Engineer: A binder here has to cover a surface where aromatic rings lie among charged side chains, burying the rings without stranding the charges. The target is a DUF995 domain-containing protein from Paracoccaceae, possibly just one domain of it: MLIRTLILLALLAAPAPAQPPMSAEAFDAYTRGKTLFYGFDGQPYGVEQYLDGRRVIWSFLDSDCRHGVWYEEAGQICFLYEHRSDPQCWSYFISDGRLTARFENRTDATEIYESEEIGEKMQCFTPEAGS

The starting nanobody, numbered sequentially rather than by an antibody scheme, is: QVQLVETGGGLVQTGGSLRLSCKASGRTSSILSMGWFRQAPGKERDFVAKIHVIVDFTTYADSVKGRFTISRDNASNMVYLLMNNLKPEDTAVYYCAARKSEGGRYYVPEKYDYWGQGTQVTVSS

Predicted structure:
Amino acid sequence: MLIRTLILLALLAAPAPAQPPMSAEAFDAYTRGKTLFYGFDGQPYGVEQYLDGRRVIWSFLDSDCRHGVWYEEAGQICFLYEHRSDPQCWSYFISDGRLTARFENRTDATEIYESEEIGEKMQCFTPEAGS
Amino acid sequence: QVQLVETGGGLVQTGGSLRLSCKASGRTSSILSMGWFRQAPGKERDFVAKIHVIVDFTTYADSVKGRFTISRDNASNMVYLLMNNLKPEDTAVYYCAARKSEGGRYYVPEKYDYWGQGTQVTVSS
């Protein structure tokens, strides 16, 4: 029996090549019309509602919501929220059918990931937040 | 385990300014936000301000908005509260607080995992 050939092929498998970040078109197609939950280090991070026209509503699941837009710049997906003059830029990837993202405003390789809904719903104080 | 230490409290006249500092040490990598609460004599701890430690989003209590500014220095794990135009009703013990999760209401003290020992701020008339 030549079971050794199968084991040897598995041991010699090269690591998968690094994937490029998602384009704006791919990110829009994935996110448009969805409400996505994100985790960090095994804990809830926040939730984002993706609206038409690349508009977003973000909450840290803390009863406060922030309206913004996203756009692509330098291969990154950047978010600009009301009351801020600085964007937050991320590189997004698909892994096992879900988003992962690396924060690009710092070099510390902070990552968030698309998570399951964690029992708390997005809540906002404005009448328009729910649609 | 995280330790929080406040400094910068003191006595100041109405209309004056103070800057509080909070140093976080220990296993700080799991913290998502830090902030300040205050407790006046005979009252509950009230929310003052919060900053998210990854993206620096800030939230303020209505009573301090426009007068107080929260900021942080990522390299030093420091959070600051700049208090301008101080009023006698700002007199309280100010507590630094930190949380590992953003779930739940940010103004509820029981949602915070770590607390400092507090620093007294007294605003004289």
């Amino acid at each position: 029996m030549l079971i050794r050939t199968l084991i040897l092929l598995a041991l010699l498998a090269a690591p998968a090549p690094a994937q490029p970040p998602m384009s704006a078109e791919a990110f829009d197609a994935y996110t448009r019309g969805k409400t996505l939950f994100y985790g960090f280090d095994g804990q809830p991070y926040g939730v984002e509602q993706y609206l038409d026209g690349r508009r977003v509503i973000w909450s840290f699941l803390d009863s406060d919501c922030r309206h913004g837009v996203w756009y692509e710049e330098a291969g990154q997906i950047c978010f600009l929220y009301e009351h801020r003059s600085d964007p937050q830029c991320w590189s997004y990837f698909i892994s096992d059918g879900r988003l992962t993202a690396r924060f690009e405003n710092r070099t510390d390789a902070t990552e968030i990931y698309e998570s399951e809904e964690i029992g708390e719903k997005m809540q906002c104080f404005t009448p328009e937040a729910g649609s | 385990q995280v330790q929080l230490v406040e400094t910068g409290g003191g006595l100041v006249q109405t209309g004056g300014s103070l800057r509080l500092s909070c140093k976080a040490s220990g296993r700080t990598s799991s913290i998502l936000s830090m902030g300040w609460f205050r407790q006046a004599p005979g009252k509950e701890r009230d929310f003052v301000a919060k900053i998210h430690v990854i993206v620096d989003f800030t939230t303020y209590a209505d009573s301090v908005k426009g007068r107080f500014t929260i900021s942080r220095d990522n390299a030093s794990n420091m959070v600051y509260l700049l208090m301008n135009n101080l009023k006698p009703e700002d007199t309280a013990v100010y507590y630094c607080a930190a949380r590992k999760s953003e779930g739940g209401r940010y103004y509820v003290p029981e949602k915070y995992d770590y607390w400092g020992q507090g620093t007294q701020v007294t605003v004289s008339s």

Analyst: All the structures and effects on binding come from a model's predictions, with no assay behind them.

Engineer: What do Thr58Tyr in the binder's CDR2 and Gly104Tyr in its CDR3 do together?

Analyst: The starting design has no reliable placement on the target, so its contacts are unknown. This mutant ranks lower. It cannot be placed either, which leaves the loss unexplained.

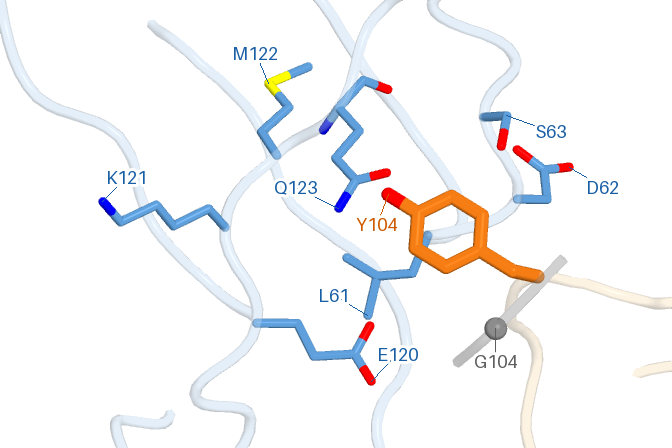
Gly104Tyr is shown with the old side chain gray, the new one orange and target residues, including Leu61 and Glu120, blue. Each close-up shows one of several predicted models, with close polar atoms joined by dashes; a bond that most other predictions lack is treated as absent in the text.

Engineer: What about Phe57Gly with Thr59Val, both in CDR2?

Analyst: Again there are no known contacts to start from. The predicted effect is negative, and the position on the target remains uncertain.

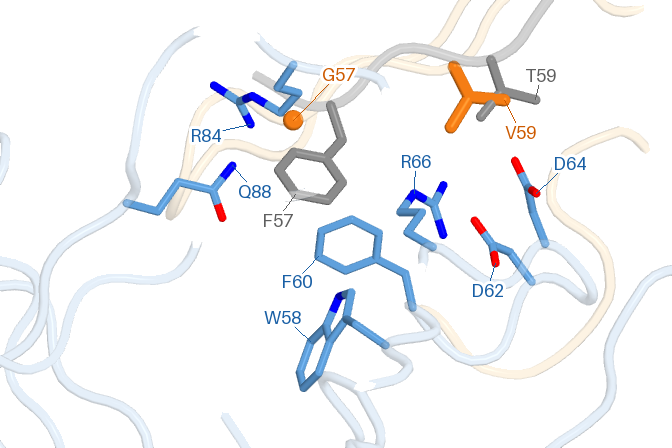
Phe57Gly and Thr59Val appear with target Phe60, Arg66 and Arg84.

Engineer: And Lys50Arg in CDR2 with Tyr106Phe in CDR3?

Analyst: Neither original residue has an assignable partner. The mutant is predicted to bind worse, with no dependable structure to say why. The starting design remains the running best.

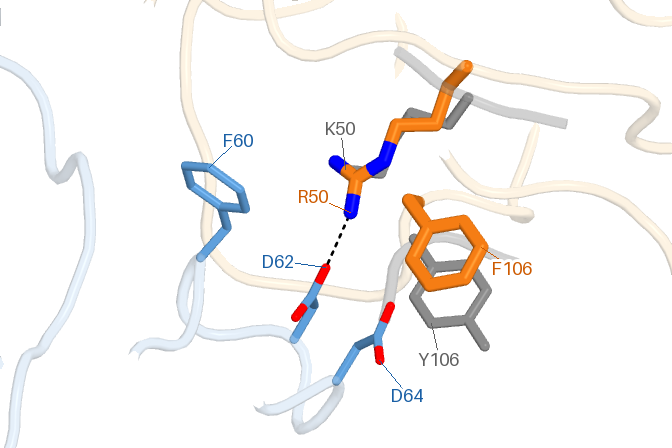
Lys50Arg and Tyr106Phe are drawn with target Phe60, Asp62 and Asp64.

Engineer: How does Val55Thr in CDR2 fare with Pro109Ala in CDR3?

Analyst: Their earlier contacts are likewise unknown. The mutant ranks higher and becomes the running best. It now has a credible pose, in which Thr55 makes a backbone hydrogen bond to target Arg84 and rests against target Gln88. Ala109 has no lasting contact. Threonine's hydroxyl may suit those polar neighbours, or losing proline may relax CDR3, but the two effects cannot be separated.

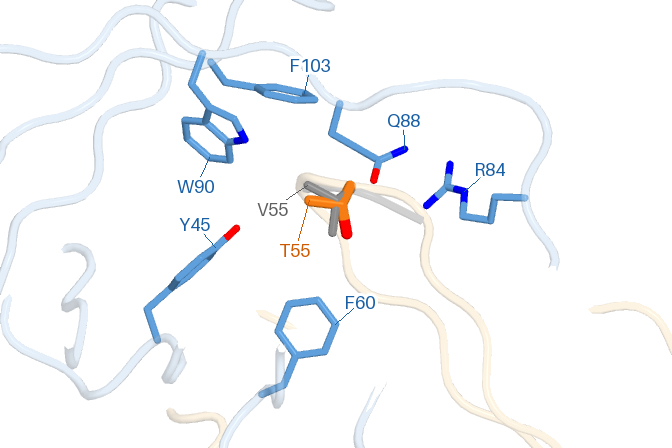
Val55Thr is shown among target residues including Tyr45, Arg84 and Gln88.

Engineer: With those two carried forward, what does Ser29Thr do in CDR1?

Analyst: Ser29 only grazes target Phe40. The ranking is essentially unchanged, so serine stays. Threonine makes the same marginal contact.

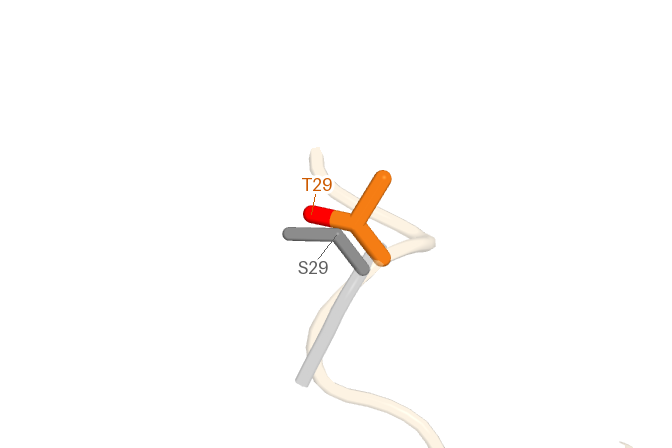
Ser29Thr is shown with no target residue close enough to draw.

Engineer: And Ser29Val?

Analyst: From that same light touch on target Phe40, the predicted effect is neutral, and the mutation is not kept. Valine also just brushes the ring, suggesting that this position is too peripheral for a hydroxyl or methyl to matter.

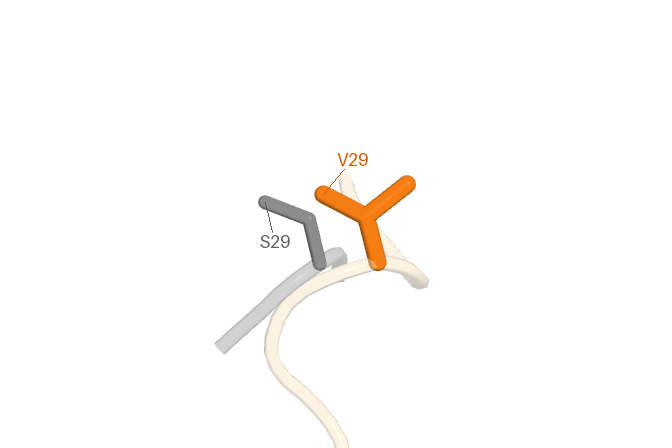
Ser29Val appears without any target residue in drawing range.

Engineer: What happens with Leu32Ala in CDR1 plus His52Lys in CDR2?

Analyst: Leu32 lies against target Phe40 and Tyr45, and His52 against target Tyr45 and Phe60. The modelled interaction gets much weaker, and the binder loses its defined placement. Shortening one side chain and replacing a ring with a flexible charge may both uncover this aromatic patch.

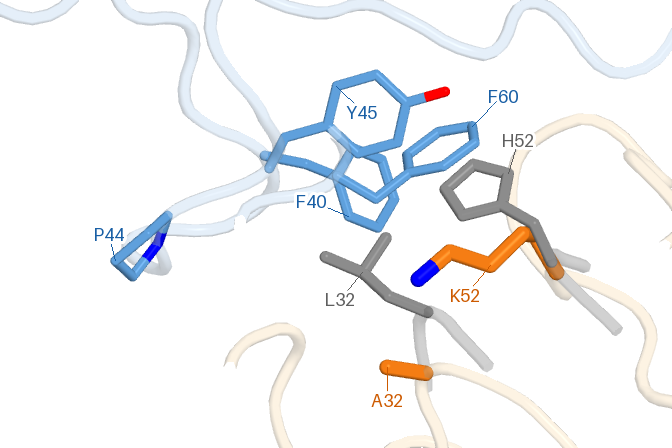
Leu32Ala and His52Lys are drawn with target Phe40, Tyr45 and Phe60.

Engineer: How does Thr55Pro fare in CDR2?

Analyst: Thr55 has its backbone hydrogen bond to target Arg84 and its contact with target Gln88. The mutant ranks lower, so threonine stays. No reliable pose remains to show the cause, but proline lacks both a hydroxyl and a backbone NH and restricts the loop's shape, any of which could matter here.

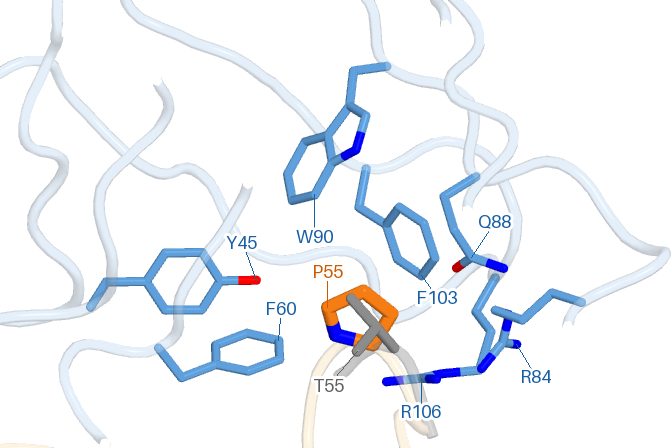
Thr55Pro is shown with target Tyr45, Arg84 and Gln88.

Engineer: What does His52Leu do alone?

Analyst: It replaces the ring that meets target Tyr45 and Phe60. This mutant is expected to be a weaker binder and has no trustworthy pose. Hydrophobicity alone seems insufficient here.

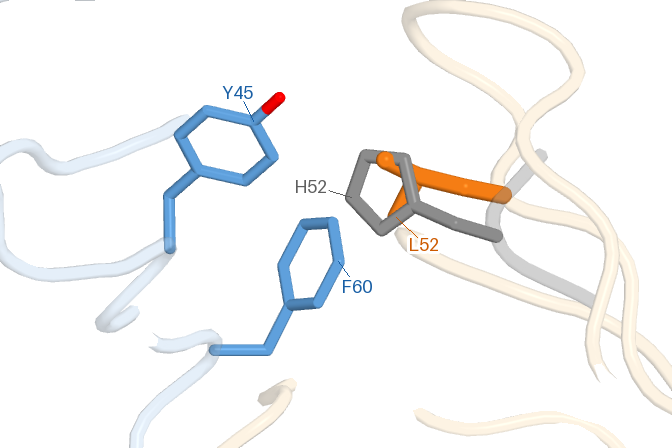
His52Leu appears beside target Tyr45 and Phe60.

Engineer: And His52Tyr?

Analyst: Starting from the same histidine contacts with target Tyr45 and Phe60, the modelled interaction gets stronger, giving a new running best. Tyr52 lies against target Phe60 and hydrogen-bonds to target Asp62. A flat ring with a polar tip probably serves both neighbours in a way that leucine and lysine cannot.

The pose also shifts. Binder Thr55 gains target Trp90 and Phe103, and binder Asp56 forms a salt bridge with target Arg106. Meanwhile, binder Leu32 leaves target Phe40, and binder Ile54 leaves target Phe103 and Thr110.

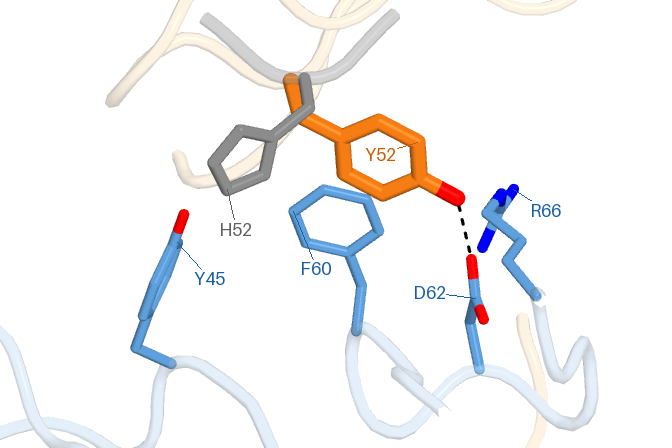
His52Tyr is drawn with target Tyr45, Phe60, Asp62 and Arg66.

Engineer: On that background, what about Ser29Thr with Leu32Gly?

Analyst: Ser29 now skims target Asp41, and Leu32 skims target Pro44. The mutant ranks lower, and neither replacement holds a contact. Since Ser29Thr is neutral in the earlier pose, glycine loosening CDR1 is a plausible but unproven cause.

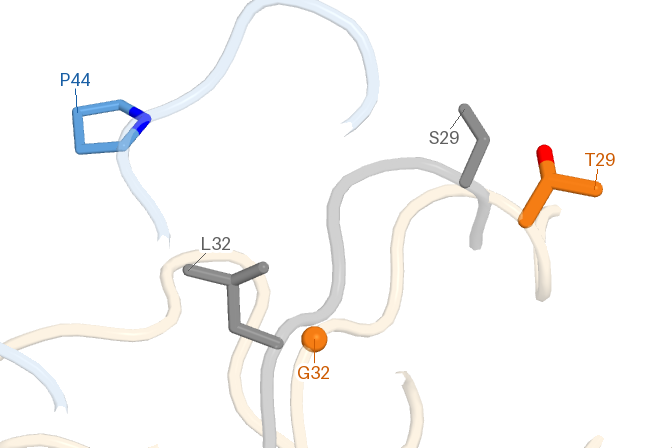
Ser29Thr and Leu32Gly are shown with target Pro44.

Engineer: How do Lys50Tyr and Tyr106Arg fare together?

Analyst: Lys50 forms a salt bridge with target Asp62, while Tyr106 has no consistent partner. The predicted effect is strongly negative. Tyr50 only brushes target Phe60, Asp62 and Arg66, and binder Arg106 hardly reaches that Phe60, although binder Glu102 gains target Pro44. Losing the charge pair is a likely cost, but neither mutation is isolated.

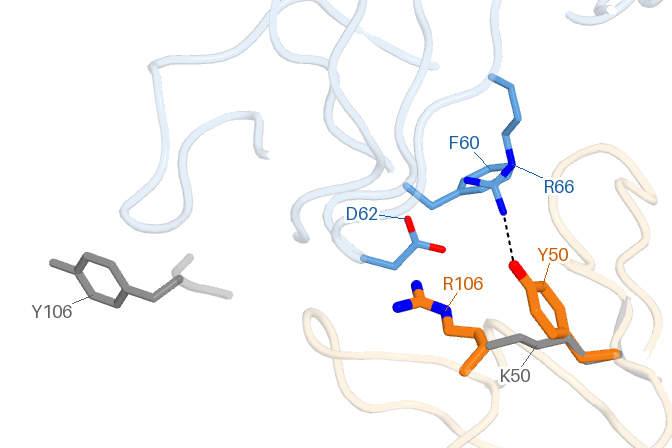
Lys50Tyr and Tyr106Arg appear with target Phe60, Asp62 and Arg66, the old binder laid onto the new pose.

Engineer: What does Ile54Tyr do in CDR2?

Analyst: Ile54 nestles against target Phe40 and Tyr45 and makes a backbone hydrogen bond to target Arg106. The mutant is predicted to bind far worse and cannot be placed reliably. Tyrosine may be too long for this space.

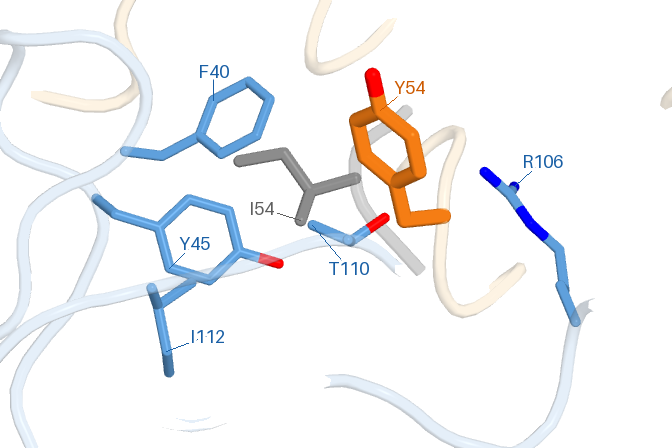
Ile54Tyr is drawn with target Phe40, Tyr45 and Arg106.

Engineer: And Tyr107Asn in CDR3?

Analyst: Tyr107 has no persistent contact. The mutant ranks about level and is not kept. Asn107 meets target Gln123 and binder Tyr106 meets target Leu61, without evident benefit.

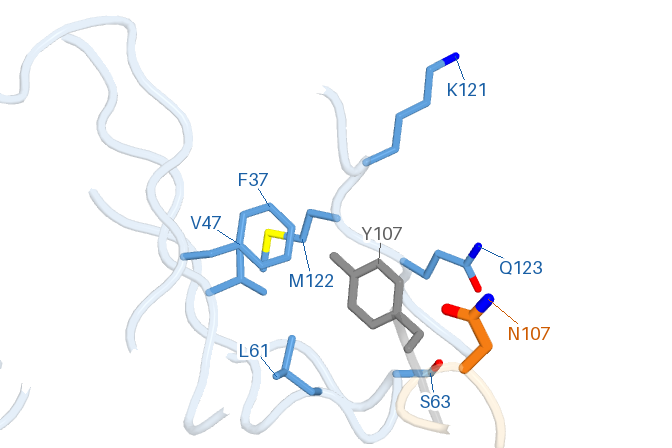
Tyr107Asn is shown with target Leu61, Met122 and Gln123.

Engineer: What about Tyr107Leu?

Analyst: Replacing the same unengaged tyrosine leaves predicted binding much as it is, so the running best stands. Leu107 grazes target Leu61, binder Tyr106 settles against that residue, and binder Arg105 forms a salt bridge with target Glu120. Added contacts need not bring a net gain.

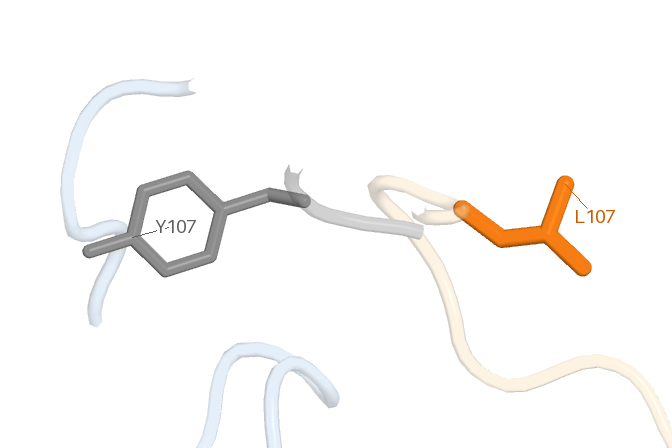
Tyr107Leu appears with the old binder laid onto the new pose and no target residue near enough to draw.

Engineer: What does Gly104Phe do?

Analyst: Gly104 has no stable contact. The predicted effect is positive, and this becomes the running best. In a shifted pose, Phe104 lies against target Phe37, Tyr38, Pro44, Leu61, Ser115 and Glu117, and its backbone hydrogen-bonds to that of target Glu120. Binder Arg105 also leans on that glutamate. Target Arg66 gains a hydrogen bond with binder Tyr52 but sits near the like charge of binder Lys50.

The new ring probably fills a partly hydrophobic hollow. The earlier tyrosine here comes with Thr58Tyr on a different background, so its hydroxyl cannot be singled out for blame.

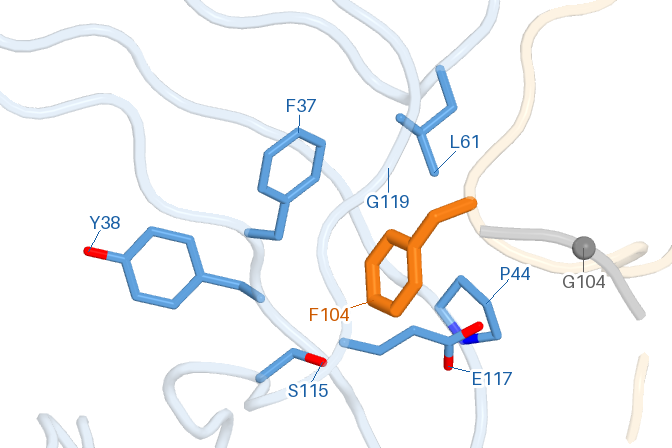
Gly104Phe is drawn with target Phe37, Tyr38, Pro44 and Leu61, the old binder laid onto the new pose.

Engineer: And Ile54Pro?

Analyst: Ile54 still touches target Phe40 and Tyr45, with its backbone bond to target Arg106. The mutant is expected to be a stronger binder and is kept. Pro54 retains those contacts and adds target Thr110. Binder Thr55 gains a hydrogen bond to target Tyr45, and binder Ser101 meets target Pro44. Compact proline may fit where tyrosine cannot, while also stiffening the loop.

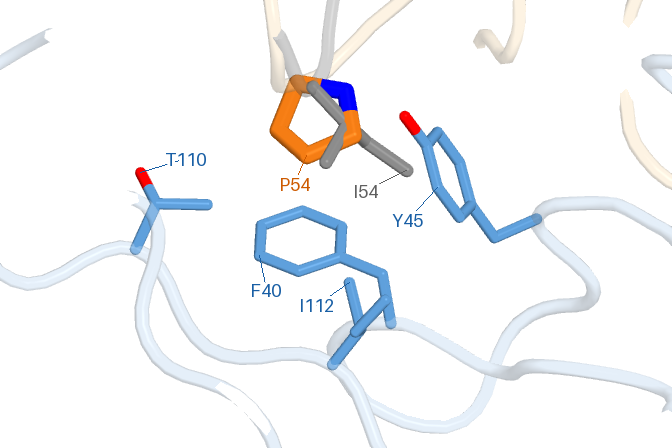
Ile54Pro appears with target Phe40, Tyr45 and Thr110.

Engineer: Which design is best overall?

Analyst: The one carrying His52Tyr, Ile54Pro, Val55Thr, Gly104Phe and Pro109Ala. It ranks far higher than the start, though its predicted interface is only moderately confident: QVQLVETGGGLVQTGGSLRLSCKASGRTSSILSMGWFRQAPGKERDFVAKIYVPTDFTTYADSVKGRFTISRDNASNMVYLLMNNLKPEDTAVYYCAARKSEGFRYYVAEKYDYWGQGTQVTVSS

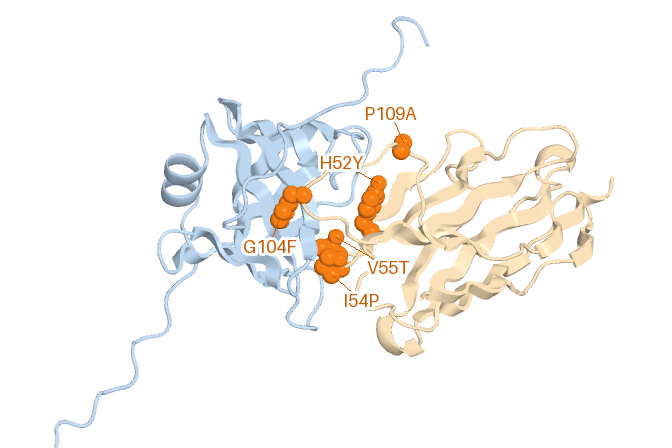
The whole complex shows the target pale blue and the binder pale orange, with side chains that differ from the start as orange spheres.

Engineer: What does this target want from a binder?

Analyst: The predictions favor an interface carried by CDR2 and CDR3, with a polar-tipped aromatic at binder position 52, a compact nonpolar residue at 54, a small hydrogen-bonding side chain at 55 and a hydrophobic ring at 104. Binder Lys50 pairs with target Asp62, while binder Phe57 and Tyr106 supply broad packing, though none of these three is tested alone. The predictions argue against leucine at 52, a long aromatic at 54 and proline at 55. More tentatively, they also disfavor shrinking binder Leu32 or removing the positive charge at 50.